Scientist: The target is an ArsR/SmtB family metalloregulator transcription factor from Gammaproteobacteria: MSPLTFYKSLADETRLLSLLLIATEQELCVCELMQALDESQPKISRHLAQLRKAGLLQDRRQGQWVFYRISQSLPQWMQQVLLDSLHNSQTYIAHSQQRLAQMGDRPTRNGKCC

The starting binder is an antibody Fv: VH: QITLKESGPTLVKPTQTLTLTCTVSGFTLTGYYIHWIRQPPGKALEWLGVILILGTTRYNAAFMSRLTITKDNSKNQVVLTMNNMDPVDTATYYCARVPFFKWYFDYWGQGTLVTVSS VL: DIQMTQSPSSLSASVGDRVTITCKASQDIENDLAWYQQKPGKAPKLLIYDATKLYTGVPDRFSGSGYGTDFTFTISSLQPEDIATYFCQQRYATPWTFGQGTKLEIK

Predicted starting complex, target first:
């Protein structure tokens, strides 16, 4: 993945918020991101597909649910960019984190929608 | 050299509060998740909880009413507090780290045995 | 919670023997399984992640296999330094859960 593709992937609010939330939570599913971002399923799914195609996310399936995590193939410097972004974006993601917290912690959260 | 070391009391009376400190060296807490795990004598390891990179916590539901995990990045310390200890809480307590993006414990502390008895 | 059932609980073998330990999950965990080695008085060490992948610096006599619910850990030729307790861990869902361990001894 080129640096340009990496930075272009980050240059959208839905994708950036999704990446930062997944990085903080280690793994999230579509319905958790819908709640956190207050967005529709089609919009979330389209942006997650773009992130996976670009190589920033990998997924796994459990029954009918798809869970997303940051790709373990991501170069270390790109991992560091995401980590620095987390540390400097706490106010930026705070509202989405509060919305996500309303679902409860796992495993309770998993019983609700994943 | 990467190390994690658990410290705190080795004997606690029933109903008392346990406080354990995990002191890390050779890395900074800003890039790692720190977990607490325990092993009762003769039993499997039990995951207690984690403090995430930004300080948010997740707890095992079985313990969450009694459990608090905090950290101080400037001191390289992660603190476990567990209220209302009972003899069944006698165990070796470990801290362990998971790197950002990873899903395994790459380094563990040596553990500290905490005995709960009168 | 996902239960991890490990067998046997203890095992005696001779140097050079092939050793096999199994781990069974109470539900499908795909390949979200790790194997750890713990020697007496020492911190646990990661050997295998993603069910089959050797962690850096781990000798290739150690291997793992399985997917879904049934997992196997193998030492192809037991060495004296392999005396330890071995345990599996699922990372599929929180709480992360562990097998109760297999104590491996040399005859």
């Amino acid at each position: 993945m080129s640096p340009l593709t990496f930075y272009k992937s980050l240059a959208d609010e839905t994708r950036l918020l999704s990446l930062l939330l997944i990085a903080t939570e280690q793994e999230l599913c579509v319905c958790e991101l819908m709640q956190a971002l207050d967005e529709s399923q089609p919009k979330i799914s389209r942006h997650l597909a773009q992130l996976r195609k670009a190589g920033l996310l990998q997924d796994r399936r459990q029954g009918q649910w798809v869970f997303y995590r940051i790709s373990q193939s991501l170069p270390q410097w790109m991992q560091q960019v995401l980590l620095d972004s987390l540390h400097n974006s706490q106010t930026y993601i705070a509202h989405s984190q509060q919305r996500l917290a309303q679902m409860g912690d796992r495993p309770t959260r998993n019983g609700k929608c994943c | 050299q990467i190390t994690l070391k658990e410290s705190g009391p080795t004997l606690v009376k029933p109903t008392q509060t346990l406080t354990l400190t995990c002191t890390v060296s050779g890395f900074t807490l800003t890039g790692y998740y720190i977990h607490w795990i325990r092993q009762p004598p003769g039993k499997a390891l039990e995951w207690l909880g984690v403090i995430l990179i930004l300080g948010t916590t997740r707890y095992n539901a079985a313990f969450m009413s009694r459990l608090t995990i905090t950290k101080d990045n400037s001191k390289n310390q992660v603190v476990l507090t567990m209220n209302n200890m009972d003899p069944v809480d006698t165990a070796t307590y470990y801290c362990a780290r998971v790197p950002f993006f990873k899903w395994y414990f790459d380094y563990w502390g040596q553990g500290t045995l905490v005995t709960v008895s009168s | 919670d996902i239960q991890m059932t490990q067998s046997p609980s203890s095992l005696s073998a001779s140097v050079g023997d092939r050793v096999t330990i199994t781990c069974k999950a109470s539900q499908d965990i795909e390949n979200d399984l790790a194997w750890y080695q713990q020697k007496p008085g020492k911190a646990p060490k990661l050997l295998i992640y993603d069910a089959t992948k050797l962690y850096t610096g781990v000798p290739d006599r150690f291997s793992g296999s399985g997917y879904g619910t049934d997992f196997t850990f193998t030492i192809s030729s037991l060495q004296p330094e392999d005396i330890a307790t071995y345990f599996c861990q699922q990372r599929y869902a929180t709480p992360w859960t562990f097998g109760q361990g297999t104590k491996l001894e040399i005859k």

Where do they meet?

Colleague: Numbering is sequential along each chain; binder residues carry VH or VL, and all others are the target's. VH Phe100 and VH Phe101 in CDR-H3 cover a largely nonpolar patch of Ala23, Ile70, Gln79, Leu82, Leu83 and Leu86. Beside it lies polar surface, where VH Arg58 pairs with Glu25 and the VL loops meet Arg60 and Arg69. All structures and outcomes here are model predictions, not measurements.

Scientist: What does VH tryptophan 103 to leucine do?

Colleague: Predicted binding stays about the same. This CDR-H3 tryptophan rests against Gln26, Glu27 and Arg69. Leucine gives up Glu27 but keeps the others, suggesting that the large ring is dispensable. The starting design remains the running best, and only improvements are carried forward.

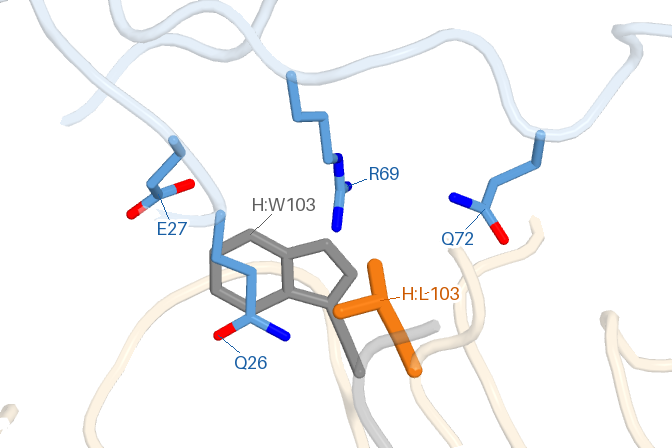
VH tryptophan 103 to leucine, with the old side chain gray, the new one orange, and target Gln26, Glu27 and Arg69 blue. Each close-up shows one of several predicted models, with close polar atoms joined by dashes; the text follows the consensus of the predictions, so the two can differ.

Scientist: And VH tryptophan 103 to tyrosine?

Colleague: The calculation has no real preference. Tyrosine also loses Glu27, but lies against Gln26, Arg69 and Gln72 and hydrogen-bonds to the Gln26 backbone. A polar ring suits these neighbors, yet the added bond brings no evident advantage.

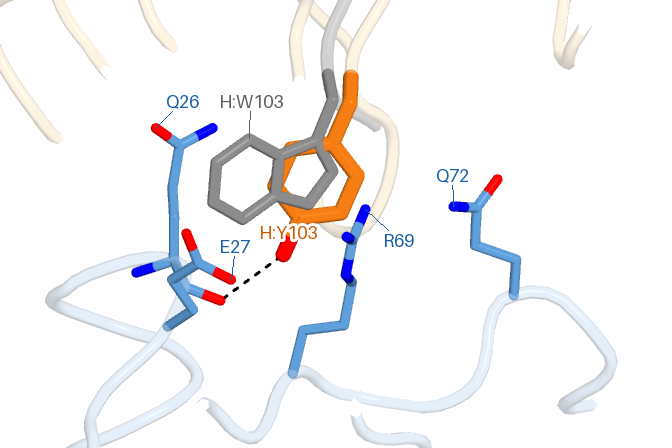
VH tryptophan 103 to tyrosine, beside target Gln26, Glu27, Arg69 and Gln72.

Scientist: What about VL tyrosine 92 to leucine?

Colleague: That variant is about as likely to bind, by the model. Either residue at this CDR-L3 position leans on Arg60 and hydrogen-bonds to it through the binder's backbone, an interaction that needs no aromatic ring.

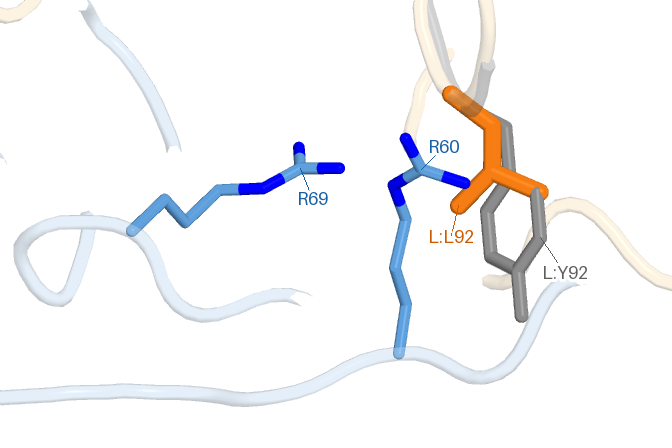
VL tyrosine 92 to leucine near target Arg60 and Arg69, with the old binder superposed on the new pose.

Scientist: How does VH phenylalanine 101 to leucine fare?

Colleague: It is strongly favored by the calculation and becomes the running best. Phenylalanine contacts Ile70, Gln79 and Leu82; leucine keeps Ile70 and Gln79 and exchanges Leu82 for Ala23. In CDR-H2, VH Thr56 also settles against Glu25. Both side chains are hydrophobic, so the difference may be shape: a smaller, branched group could fit this patch better and let the neighboring loop sit closer.

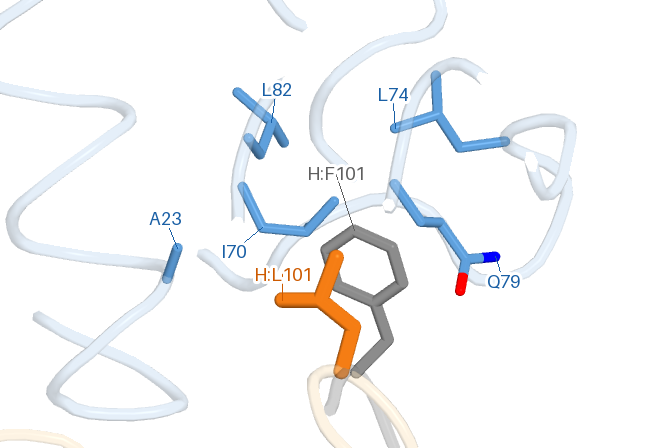
VH phenylalanine 101 to leucine, among target Ala23, Ile70, Gln79 and Leu82.

Scientist: On that background, what does VL tryptophan 96 to asparagine do?

Colleague: The complex is predicted to be about as stable. This CDR-L3 tryptophan only grazes Gln26, and asparagine makes no lasting target contact, so there seems to be little to lose.

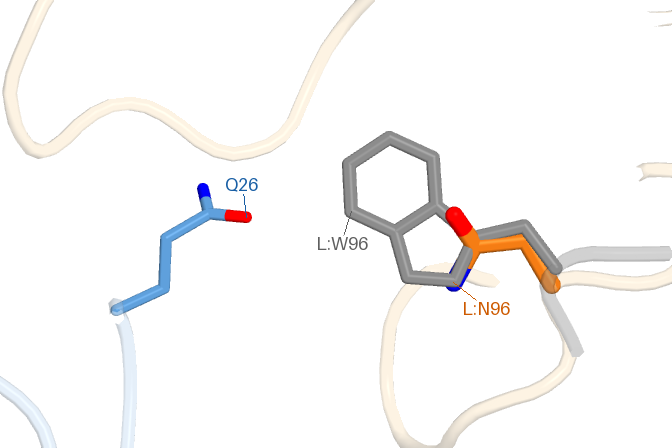
VL tryptophan 96 to asparagine, near target Gln26.

Scientist: And VH glycine 31 to arginine?

Colleague: It is neither favored nor disfavored by the calculation. Glycine in CDR-H1 just brushes Leu83, whereas arginine lies against it and hydrogen-bonds to Gln80. Meanwhile VH Arg58 loses its bond to the Glu27 backbone, so gain and loss may cancel.

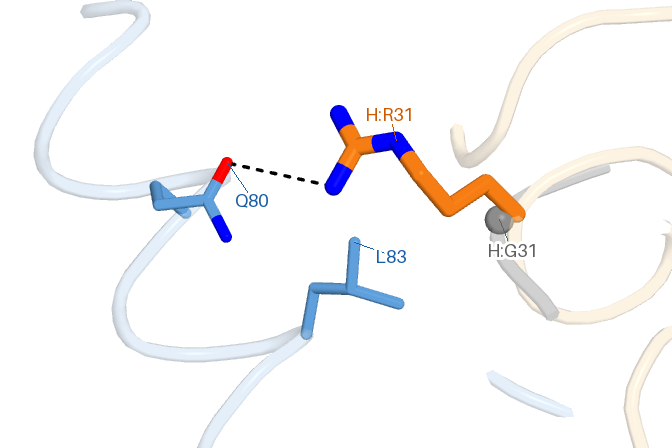
VH glycine 31 to arginine, beside target Gln80 and Leu83.

Scientist: What happens with VH tryptophan 103 to arginine?

Colleague: The modelled likelihood of binding hardly moves. Arginine keeps contact with Arg69, placing like charges together, and leaves Gln26 and Glu27. VH Lys102 also loses its backbone bond to Gln26. In possible compensation, VL Gln27 bonds to Gln62, and VL Arg91 no longer sits close to Arg69.

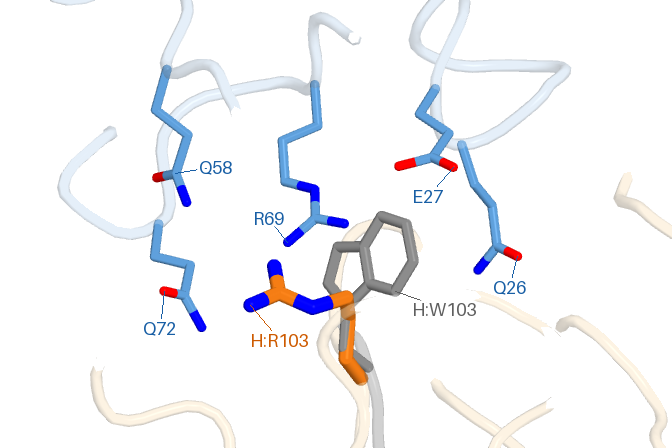
VH tryptophan 103 to arginine, with target Gln26, Glu27, Gln58 and Arg69.

Scientist: How about VL alanine 93 to tyrosine?

Colleague: The calculation puts it level with the running best. Alanine in CDR-L3 skims Arg60 and Gln62, while tyrosine reaches Phe67. Aromatic rings often pair well, and the contacts don't explain why this pairing adds so little.

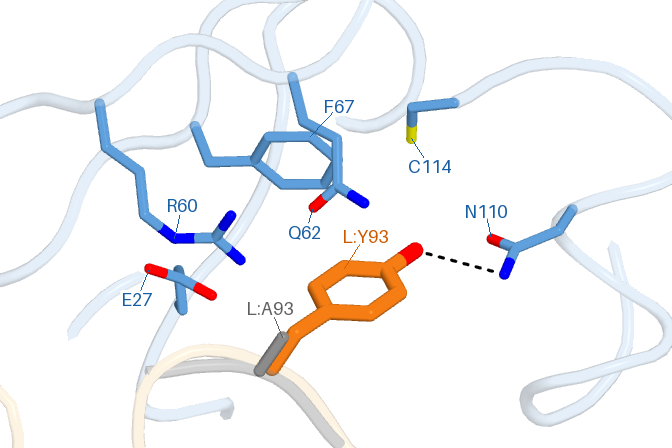
VL alanine 93 to tyrosine, near target Arg60, Gln62 and Phe67.

Scientist: And VH tyrosine 33 to arginine?

Colleague: Predicted stability is essentially unchanged. Arginine preserves this CDR-H1 position's contact with Gln26 but drops the hydrogen bond to the Ala23 backbone. VH Leu54 leaves Thr24 and VH Thr56 leaves Glu25, while VH Ile53 gains Leu83. Why those losses are tolerated is unclear.

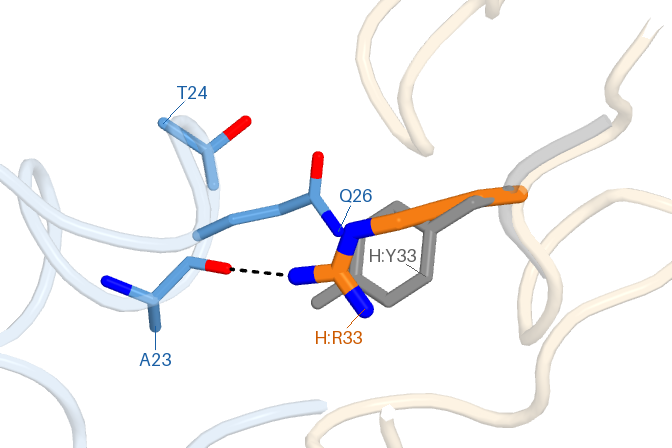
VH tyrosine 33 to arginine, beside target Ala23, Thr24 and Gln26.

Scientist: What does VH leucine 101 to arginine do?

Colleague: It is predicted to destabilize the complex greatly, so leucine stays. Arginine keeps Ile70, loses Ala23 and extends along Gln72 and Leu74, hydrogen-bonding to Gln79 and the backbones of Ser71, Gln72 and Leu74. VH Thr56 loses both its bond and its packing with Glu25. The new bonds probably cannot repay the cost of drawing a charge out of water into a largely nonpolar site and disturbing the nearby fit.

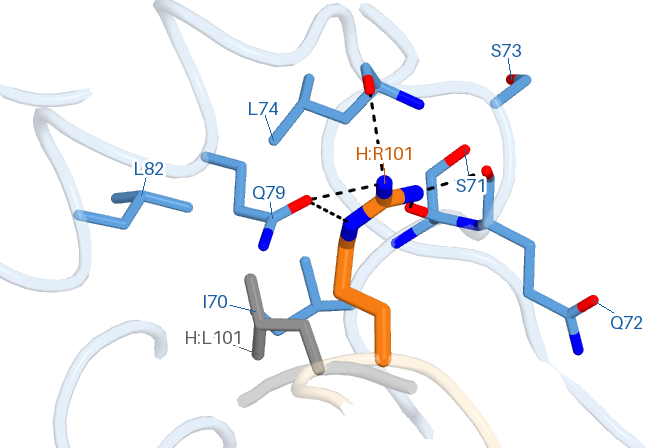
VH leucine 101 to arginine, among target Ile70, Ser71, Gln72, Leu74 and Gln79.

Scientist: What about VL glutamate 30 to histidine?

Colleague: By the model, binding is about as likely as before. This CDR-L1 glutamate has only glancing contact with Asp59 and Arg60, and histidine finds no consistent partner. The negative charge appears to contribute little at this edge.

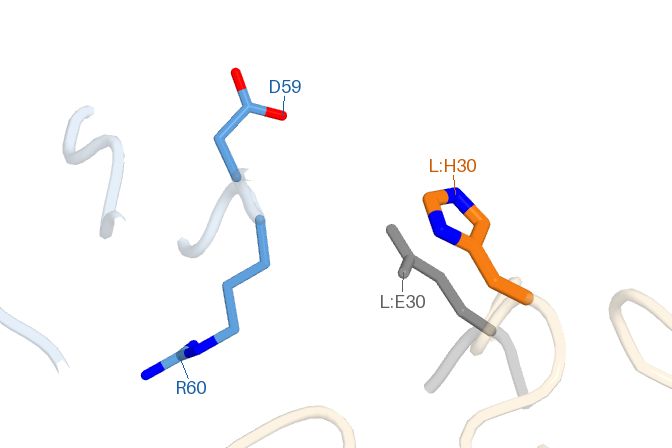
VL glutamate 30 to histidine, near target Asp59 and Arg60.

Scientist: And VL aspartate 32 to tyrosine?

Colleague: This mutation is predicted to stabilize the complex, and it joins VH Leu101 in the running best. Aspartate in CDR-L1 forms a salt bridge with Arg69. Tyrosine instead rests against Arg69 and Gln72 and hydrogen-bonds to Gln58, while VL Asn31 gains a bond to Gln72. Arginine and glutamine offer flat groups for a ring to cover, and that broader contact may be worth more than the charge pair.

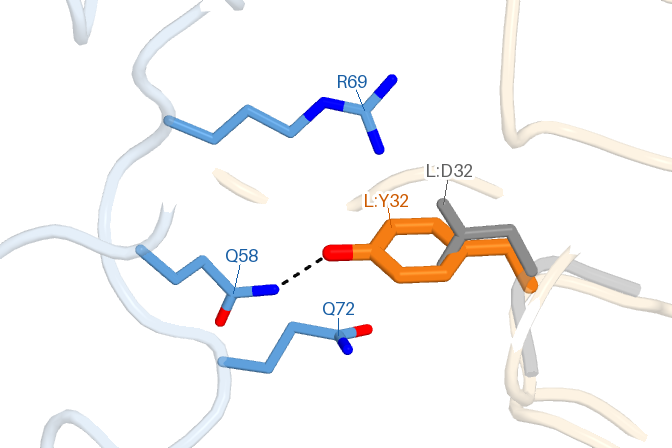
VL aspartate 32 to tyrosine, with target Gln58, Arg69 and Gln72.

Scientist: How does VH lysine 102 to tyrosine fare?

Colleague: The variant is less likely to bind, by the model, so lysine is kept. From CDR-H3, lysine hydrogen-bonds to Gln79; tyrosine merely brushes Gln26, Gln76 and Gln79. VH Phe100 gains Leu86, apparently without making up the loss. A flexible chain ending in an amine may reach the glutamine more easily than a rigid ring can.

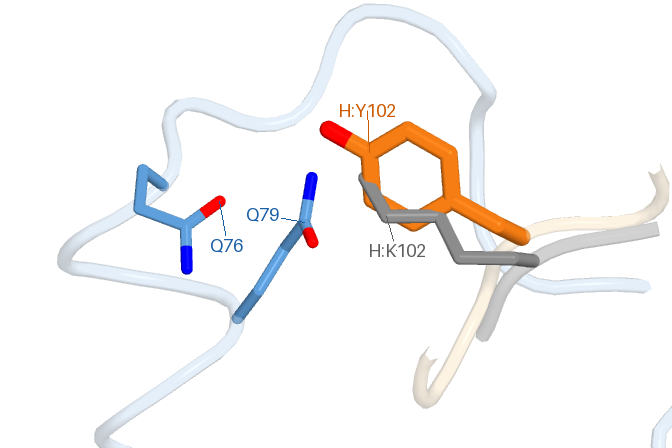
VH lysine 102 to tyrosine, beside target Gln76 and Gln79.

Scientist: What happens with VL tryptophan 96 to glutamine?

Colleague: The calculation is largely indifferent. Like asparagine, glutamine gives up the faint touch on Gln26 and has no persistent target contact. VL Asp50 gains a bond to Gln72 elsewhere, but the mutated position again looks peripheral.

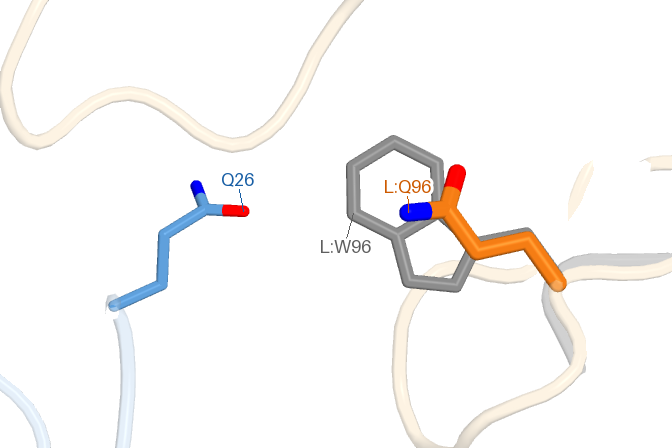
VL tryptophan 96 to glutamine, near target Gln26.

Scientist: And VH tryptophan 103 to phenylalanine?

Colleague: No appreciable change in stability is predicted. In the running best, tryptophan contacts Gln26 and Arg69, and phenylalanine does the same, while VL Arg91 adds a backbone bond to Arg69. Every residue tried here lies against Arg69, which suggests that several sizeable side chains can do this job.

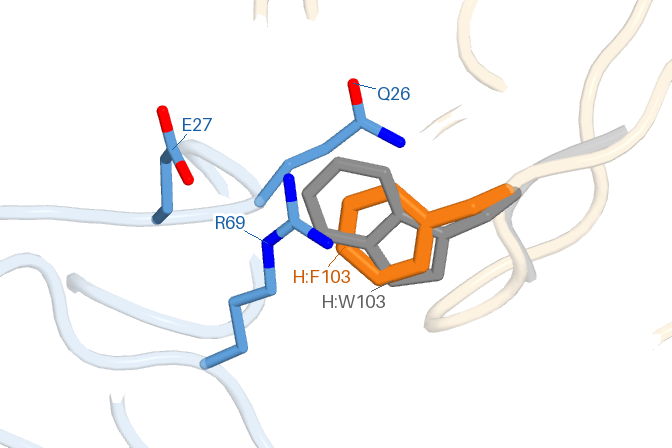
VH tryptophan 103 to phenylalanine, with target Gln26, Glu27 and Arg69.

Scientist: What about VL arginine 91 to serine?

Colleague: The calculation favors it, and it is carried into the running best. This CDR-L3 arginine hydrogen-bonds to Gln72, whereas serine only grazes Arg69, so direct contacts don't explain the gain. In the starting design, however, VL Arg91 sits near the like charge of Arg69. A small neutral residue may ease repulsion or crowding there, though that is an inference.

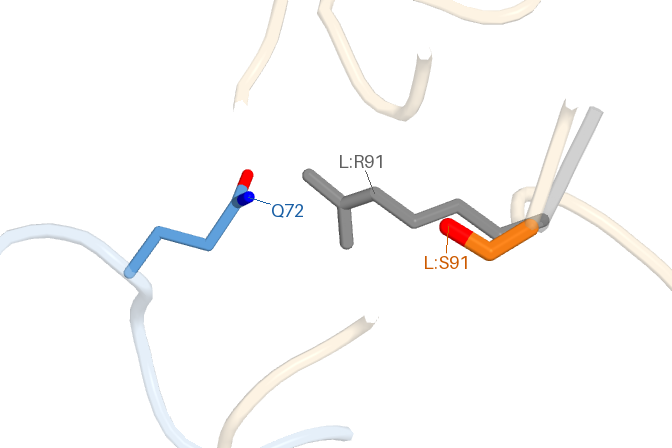
VL arginine 91 to serine, near target Gln72.

Scientist: What does VH phenylalanine 100 to tyrosine do?

Colleague: It is disfavored by the calculation, so phenylalanine stays. Both rings contact Ala23 and Leu83, but tyrosine trades Leu82 for Leu86. The VH Thr30 backbone loses its bond to His87, and VH Lys102 its bond to Gln79. VH Thr57 gains bonds to Asp105 and VH Arg58 meets Arg106, evidently without compensating. The added hydroxyl probably suits these nonpolar neighbors poorly and shifts the surrounding loops.

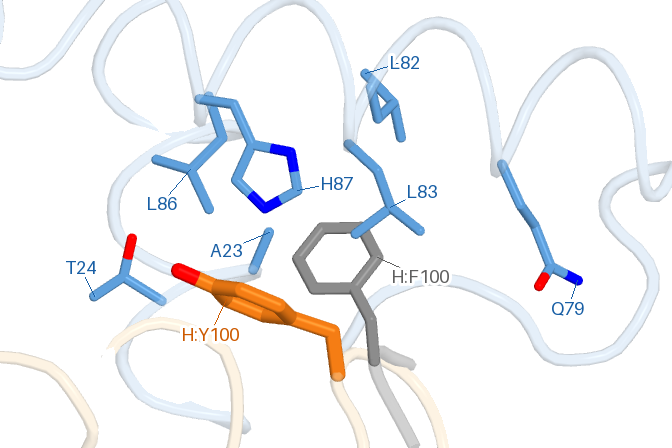
VH phenylalanine 100 to tyrosine, among target Ala23, Leu82, Leu83, Leu86 and His87.

Scientist: And VH threonine 56 to serine?

Colleague: Binding is about equally likely, by the model. Serine loses threonine's packing against Glu25 but keeps the hydrogen bond, so the methyl group seems optional. Elsewhere, VH Thr57 bonds to Asp105 and VH Arg58 meets Arg106, while VL Asn31 loses its bond to Gln72. Threonine is retained.

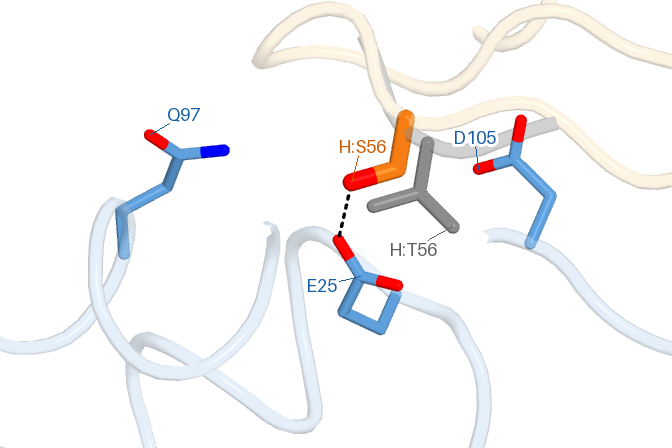
VH threonine 56 to serine, with target Glu25, Gln97 and Asp105.

Scientist: Which variant ranks highest overall?

Colleague: The one combining VH phenylalanine 101 to leucine, VL aspartate 32 to tyrosine and VL arginine 91 to serine. By the model, it is far more likely to bind than the start, and its interface is confidently predicted. Its sequence is: VH: QITLKESGPTLVKPTQTLTLTCTVSGFTLTGYYIHWIRQPPGKALEWLGVILILGTTRYNAAFMSRLTITKDNSKNQVVLTMNNMDPVDTATYYCARVPFLKWYFDYWGQGTLVTVSS VL: DIQMTQSPSSLSASVGDRVTITCKASQDIENYLAWYQQKPGKAPKLLIYDATKLYTGVPDRFSGSGYGTDFTFTISSLQPEDIATYFCQQSYATPWTFGQGTKLEIK

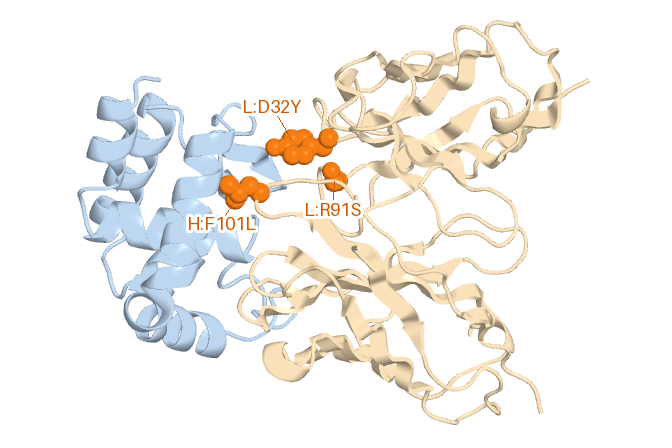
The whole final complex, with the target pale blue, the binder pale orange, and side chains that differ from the start as orange spheres.

Scientist: So what does this target want from a binder?

Colleague: The predictions favor a well-fitted hydrophobic center: phenylalanine at VH 100 against Ala23, Leu82 and Leu83, and leucine at VH 101 against Ala23, Ile70 and Gln79. Next to it they favor lysine at VH 102, donating hydrogen bonds to Gln76 and Gln79. Around Arg69 and Gln72, they prefer tyrosine at VL 32 and a small, neutral serine at VL 91.

Polar contacts surround that center in the model. VH Thr56 and VH Arg58 hold Glu25, VH Tyr33 bonds to the Ala23 backbone, and the backbones of VH Thr30 and VL Tyr92 bond to His87 and Arg60, respectively. The mutations tried at VH 31, 33, 56 and 103 and at VL 30, 92, 93 and 96 make little predicted difference.

The calculation argues against arginine or the bulkier phenylalanine at VH 101, and against tyrosine at VH 100 or VH 102. At the nonpolar patch, it appears to reward shape and hydrophobic fit more than extra hydrogen bonds.